Biochemist: This site on the HPt domain-containing protein from Desulfosarcina mixes greasy leucines with acidic, basic and small polar side chains. How does a binder cover the hydrophobic parts without stranding the polar ones?

The target sequence is MNFQELAEELGLEEEDYRELIELFMETGQADLSQLKTALDAGDAETVSRRAHTLCGSSGNMRLMKLHETAKRIELAADDGRLDNLSDDLNALEEGFANIARSLQG

The starting 90-residue minibinder is MSEEEREEIRRRLERYEDILEDLLEQLRELKEEEDEDNERQIKILVLFAILLFIKYKELAEYLKEDNGEDEVDDSYIERLRREFEEILES

A model of the two together, with the target as the first chain:
Amino acid sequence: MNFQELAEELGLEEEDYRELIELFMETGQADLSQLKTALDAGDAETVSRRAHTLCGSSGNMRLMKLHETAKRIELAADDGRLDNLSDDLNALEEGFANIARSLQG
Amino acid sequence: MSEEEREEIRRRLERYEDILEDLLEQLRELKEEEDEDNERQIKILVLFAILLFIKYKELAEYLKEDNGEDEVDDSYIERLRREFEEILES
Repeated sequence: MNFQELAEELGLEEEDYRELIELFMETGQADLSQLKTALDAGDAETVSRRAHTLCGSSGNMRLMKLHETAKRIELAADDGRLDNLSDDLNALEEGFANIARSLQG
Repeated sequence: MSEEEREEIRRRLERYEDILEDLLEQLRELKEEEDEDNERQIKILVLFAILLFIKYKELAEYLKEDNGEDEVDDSYIERLRREFEEILES
């Protein structure tokens, strides 16, 4: 994960981007947790809302892999299709884990 | 300052304007949902916007000092700032 390149894409200094990414991680991990709970409960409306929020916030941070994964989940949930999302959920979890490791390094 | 550097600054100001418009639209959506789970996301979005307004002002002042006031028109960015304030006050 190259925070310097992402910051440059947004026109920010890397230090400012890192502050925003830390805030993103806090809210995004809460959204992911709520998404997982809603998925287990079969609550497509909540899955869609939490995925929509993750899609927006990850796009703002230019985290495009997370953005695209959240978009796929949102669209599937909008169609009421919850039974084939395990790969996308794993991709979200790996994405957050990668960011967390980059912040510690 | 070189013409290449001026043009890079102008491109950066335009990029900030585009990002701020996207953030404003997202803020409207979050406020309309009236979902208290959105409070943290609204806080993040507002902090991002504040940072961009500060950076915009710094770069715009830099251009004005080098080329004079007619190089940068502040009316668009001030309209965006007022729209953010109106939504947050509602």

Structural biologist: We can compare swaps one by one against the template, the best design so far. Every structure and every gain, loss or tie here is computed, not measured.

Biochemist: Take L51V, in the binder's second helix, where leucine packs against target D16 and L20.

Structural biologist: That variant is expected to be a weaker binder. It has no reliable pose, so I can only suggest that valine is too short to cover that patch.

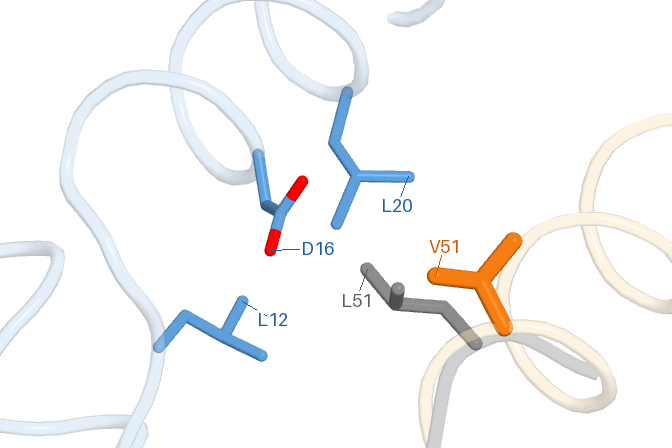
L51V, overlaid on the earlier pose near target L12, D16 and L20, with the old side chain gray, the new orange and the target blue. Dashes in these pictures mark polar contacts in a single prediction; the description keeps to bonds found in a majority of the models.

Biochemist: In the same helix, Q41 hydrogen-bonds to target T27 and rests on T53. What about Q41H?

Structural biologist: We expect a stronger binder, and it becomes the template. Histidine packs on both threonines and hydrogen-bonds to target D31, so its ring probably offers packing and a polar partner together.

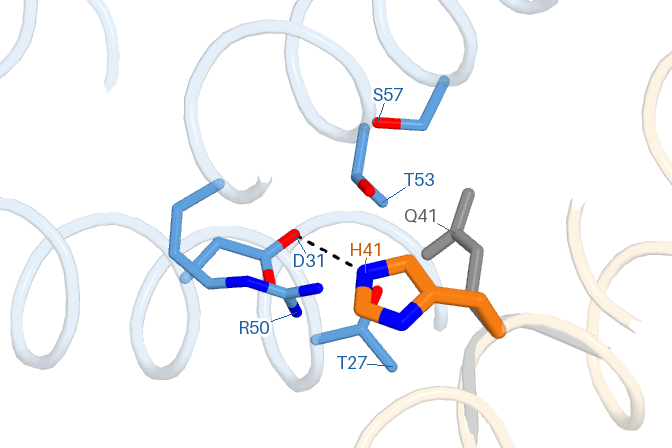
Q41H with target T27, D31 and T53.

Biochemist: Nearby D37 only grazes target Q34. And D37V?

Structural biologist: It is expected to bind more strongly, so valine stays. It packs on Q34, although binder R15 loses a backbone hydrogen bond to target E9. Removing a negative charge near target D31 may also help.

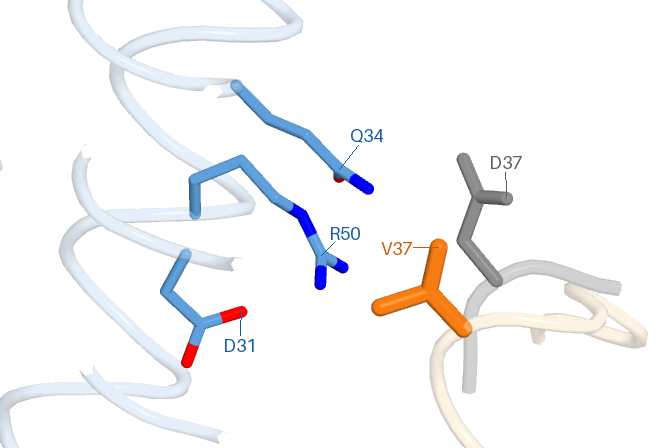
D37V with target D31, Q34 and R50.

Biochemist: What if L51R replaces the leucine lying on target D16 and L20?

Structural biologist: A much weaker binder is predicted, with no trustworthy pose. A charged group may be hard to accommodate against L20.

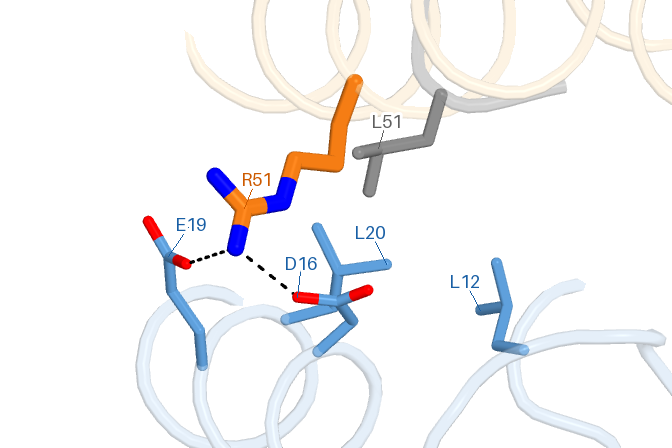
L51R with target D16, E19 and L20.

Biochemist: In the first helix, R15 now just brushes target E8 and E9. How does R15Q fare?

Structural biologist: It joins the template as a predicted stronger binder. Glutamine hydrogen-bonds to the backbone of target E9, while binder R12 gains a bond to the E8 backbone and packs on target G11. The shorter side chain may let this end settle better.

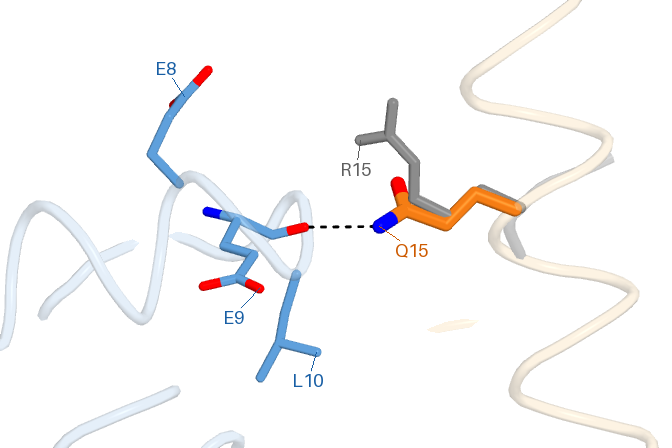
R15Q with target E8, E9 and L10.

Biochemist: R40, in the second helix, forms a salt bridge with target E26 and leans on T27. What does R40S do?

Structural biologist: Expected binding is about the same, and the template keeps arginine. Serine loses the bridge and hardly reaches T27, suggesting those contacts contribute little.

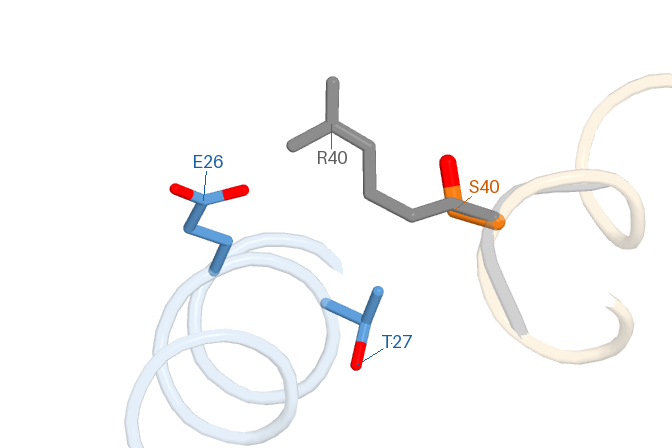
R40S with target E26 and T27.

Biochemist: And H41A, removing the ring that packs on target T27 and T53 and bonds to D31?

Structural biologist: That is expected to be a far weaker binder. Alanine merely skims T27, and binder K55 loses its salt bridge to target E13. Losing both packing and the hydrogen bond probably loosens the interface.

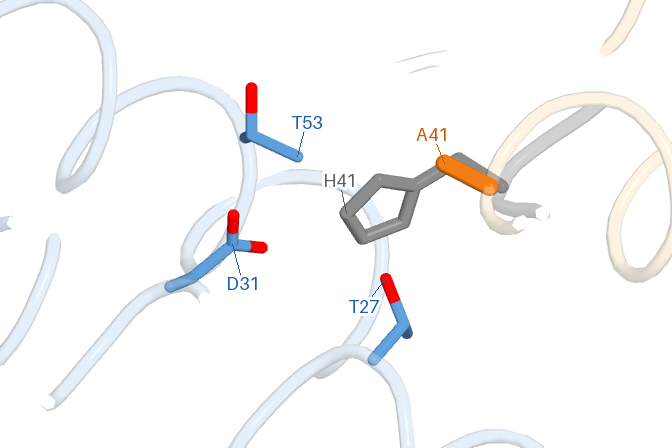
H41A with target T27, D31 and T53.

Biochemist: Q26, in the first helix, sits on target G56 and hydrogen-bonds to N60. What about Q26M?

Structural biologist: Predicted binding becomes much weaker. Methionine packs on target G56 and S57 but cannot replace the amide's hydrogen bond, a likely cause. Other contacts shift too: binder F48 gains target M61, while binder L23 leaves N60.

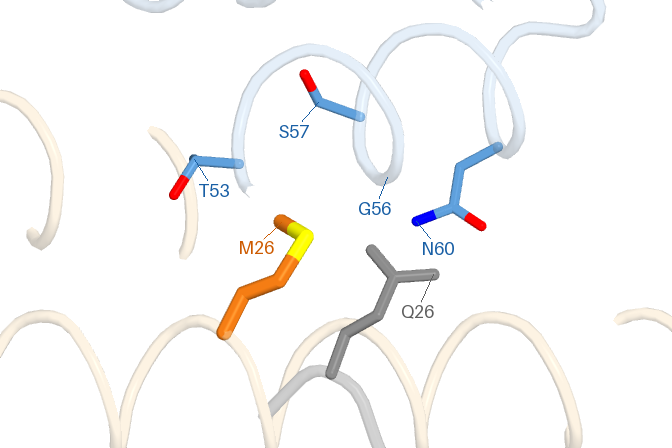
Q26M with target G56, S57 and N60.

Biochemist: Further along the second helix, K55 pairs with target E13. And K55R?

Structural biologist: It is expected to be a comparable binder, so lysine remains. Arginine bridges to both target E13 and D16, but extra charge pairing apparently adds little here.

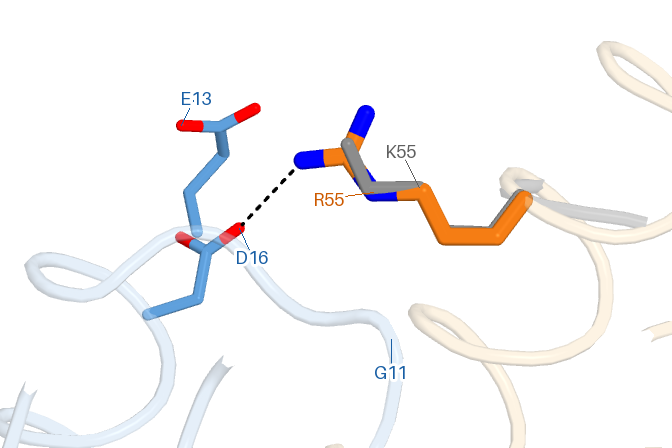
K55R with target E13 and D16.

Biochemist: I44 packs on target L23 and T27 from the middle of that helix. What follows from I44V?

Structural biologist: Little change in predicted binding, and isoleucine stays. Valine keeps L23 and gives up T27, so the hydrophobic contact with L23 may be enough.

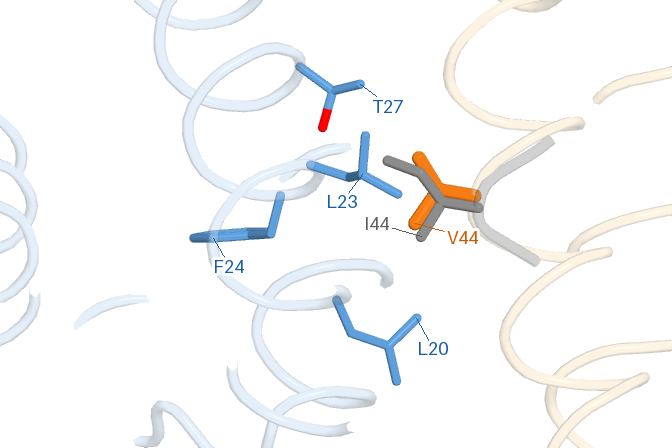
I44V with target L23 and T27.

Biochemist: V37 now only lightly touches target Q34 and R50. What about V37L?

Structural biologist: Leucine is expected to make a stronger binder and is carried forward. It packs on target T27, A30, D31 and R50, probably reaching a surface that valine cannot. Among other shifts, binder D35 replaces E33 as the salt-bridge partner of R50.

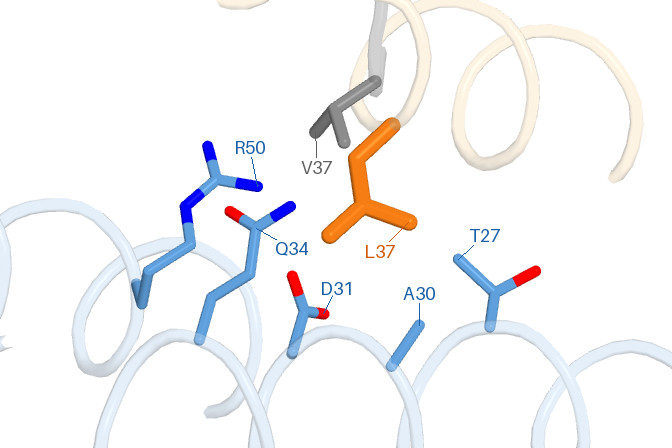
V37L with target T27, A30, D31 and R50.

Biochemist: I19, in the first helix, skirts target L10 and R62. And I19V?

Structural biologist: We expect similar binding, so the template is unchanged. Valine only grazes R62, and despite small shifts elsewhere, this position seems peripheral.

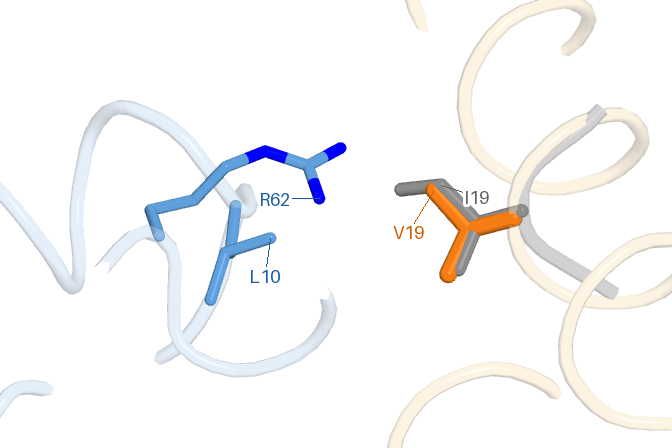
I19V with target L10 and R62.

Biochemist: On this template, L51 still covers target D16 and L20. What does L51R do here?

Structural biologist: Again, a far weaker binder is expected. This time arginine is modelled bridging to target E19 and packing on L20, while binder L47 loses E19. The salt bridge apparently cannot replace leucine's hydrophobic fit.

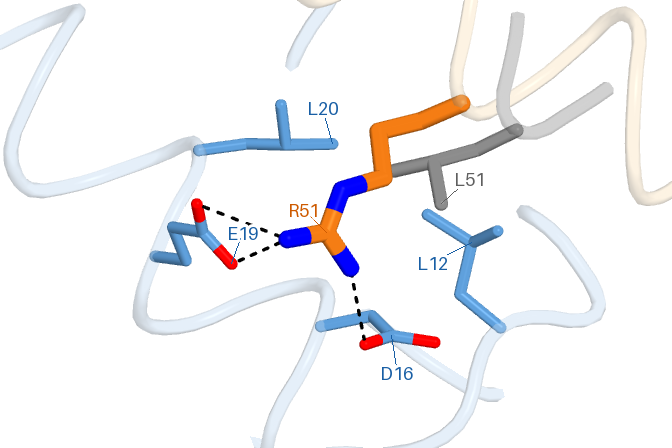
L51R with target D16, E19 and L20.

Biochemist: V46, in the second helix, makes no lasting contact with the target. What about V46T?

Structural biologist: Predicted binding holds about level, and valine stays. Threonine makes no steady contact either, which probably explains the tolerance.

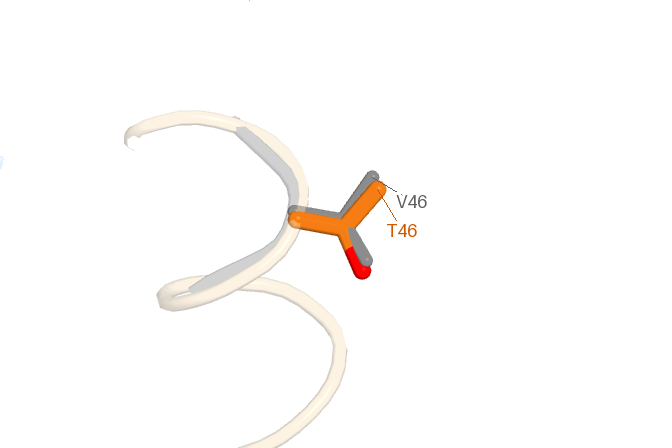
V46T, with no target residue close enough to draw.

Biochemist: E29, in the first helix, hydrogen-bonds to target H52. And E29R?

Structural biologist: That variant is expected to be a weaker binder. Yet arginine keeps the bond and adds packing on H52, so the contacts do not explain the loss. Positive charge near target R49 is one possibility.

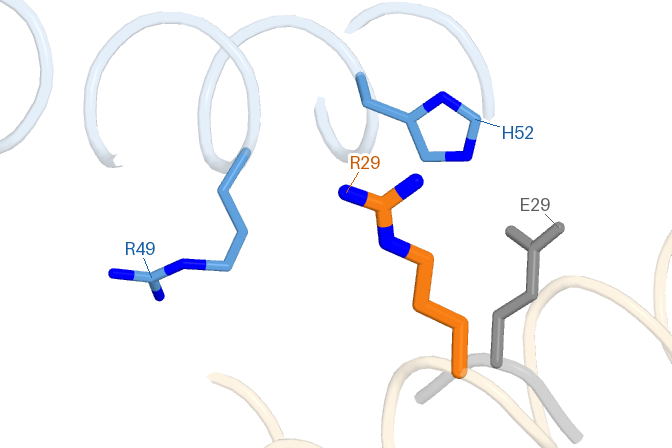
E29R with target R49 and H52.

Biochemist: H41 lies against target T27, D31 and T53, hydrogen-bonding to D31. How does H41N compare?

Structural biologist: It is predicted to bind about equally, and histidine remains. Asparagine keeps the D31 bond and T53 packing, suggesting the ring itself is dispensable.

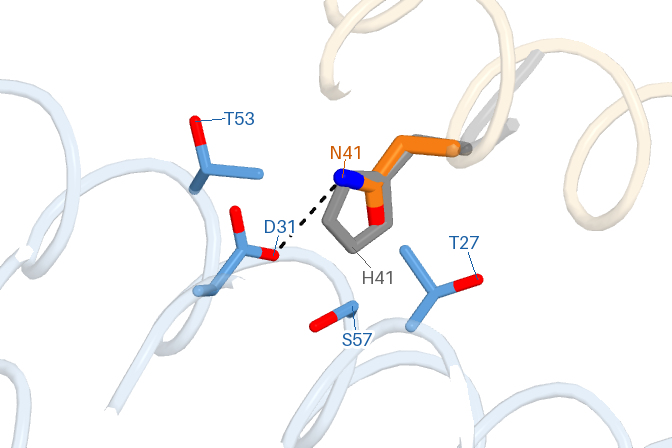
H41N with target T27, D31 and T53.

Biochemist: And H41T, replacing the same histidine against those same target residues?

Structural biologist: We expect a much weaker binder. Threonine packs on T53 but misses D31, and binder L51 slips from target L20 to L12. Histidine and asparagine, which reach D31, fare best here. Glutamine, bonding to T27 instead, trails histidine, and alanine and threonine are probably too short.

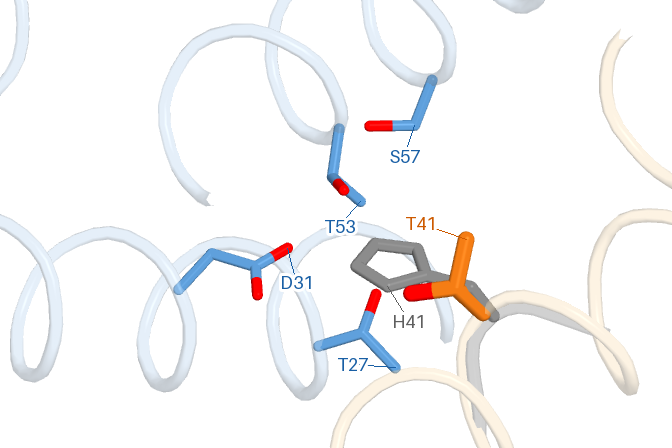
H41T with target T27, D31 and T53.

Biochemist: Which design comes out best overall?

Structural biologist: The template carrying R15Q, D37L (by way of valine) and Q41H. It is expected to be a far stronger binder than the start, with a confidently modelled interface.

Its sequence is MSEEEREEIRRRLEQYEDILEDLLEQLRELKEEEDELNERHIKILVLFAILLFIKYKELAEYLKEDNGEDEVDDSYIERLRREFEEILES

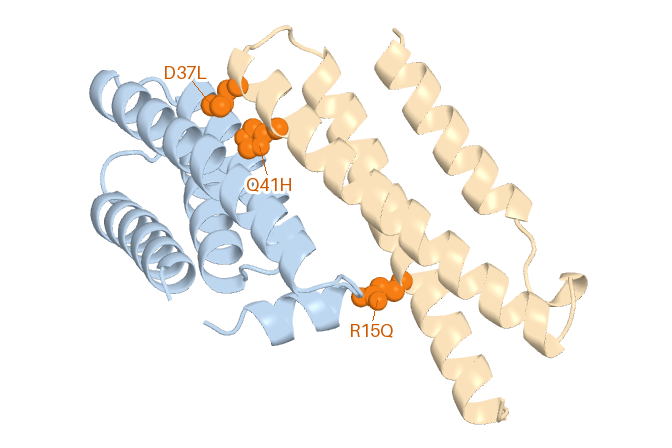
The final complex, with the target pale blue, the binder pale orange and side chains changed from the start as orange spheres.

Biochemist: So what does this target want from a binder?

Structural biologist: The predictions favor a hydrophobic face on the second helix, with polar anchors nearby. Binder L51 covers target D16 and L20, alongside I44, L47 and F48, though those last two are never swapped. Leucine at binder 37 reaches target T27, A30 and R50. Position 41 prefers histidine or asparagine, bonding to target D31. On the first helix, the favored choices are glutamine at 26 for target N60, glutamine at 15 for the E9 backbone, and glutamate at 29 for H52.

Binder positions 19, 40, 44, 46 and 55 tolerate the swaps tried, and adding a salt bridge is no guarantee of a predicted gain. The predictions argue against valine or arginine at 51, alanine or threonine at 41, methionine at 26 and arginine at 29.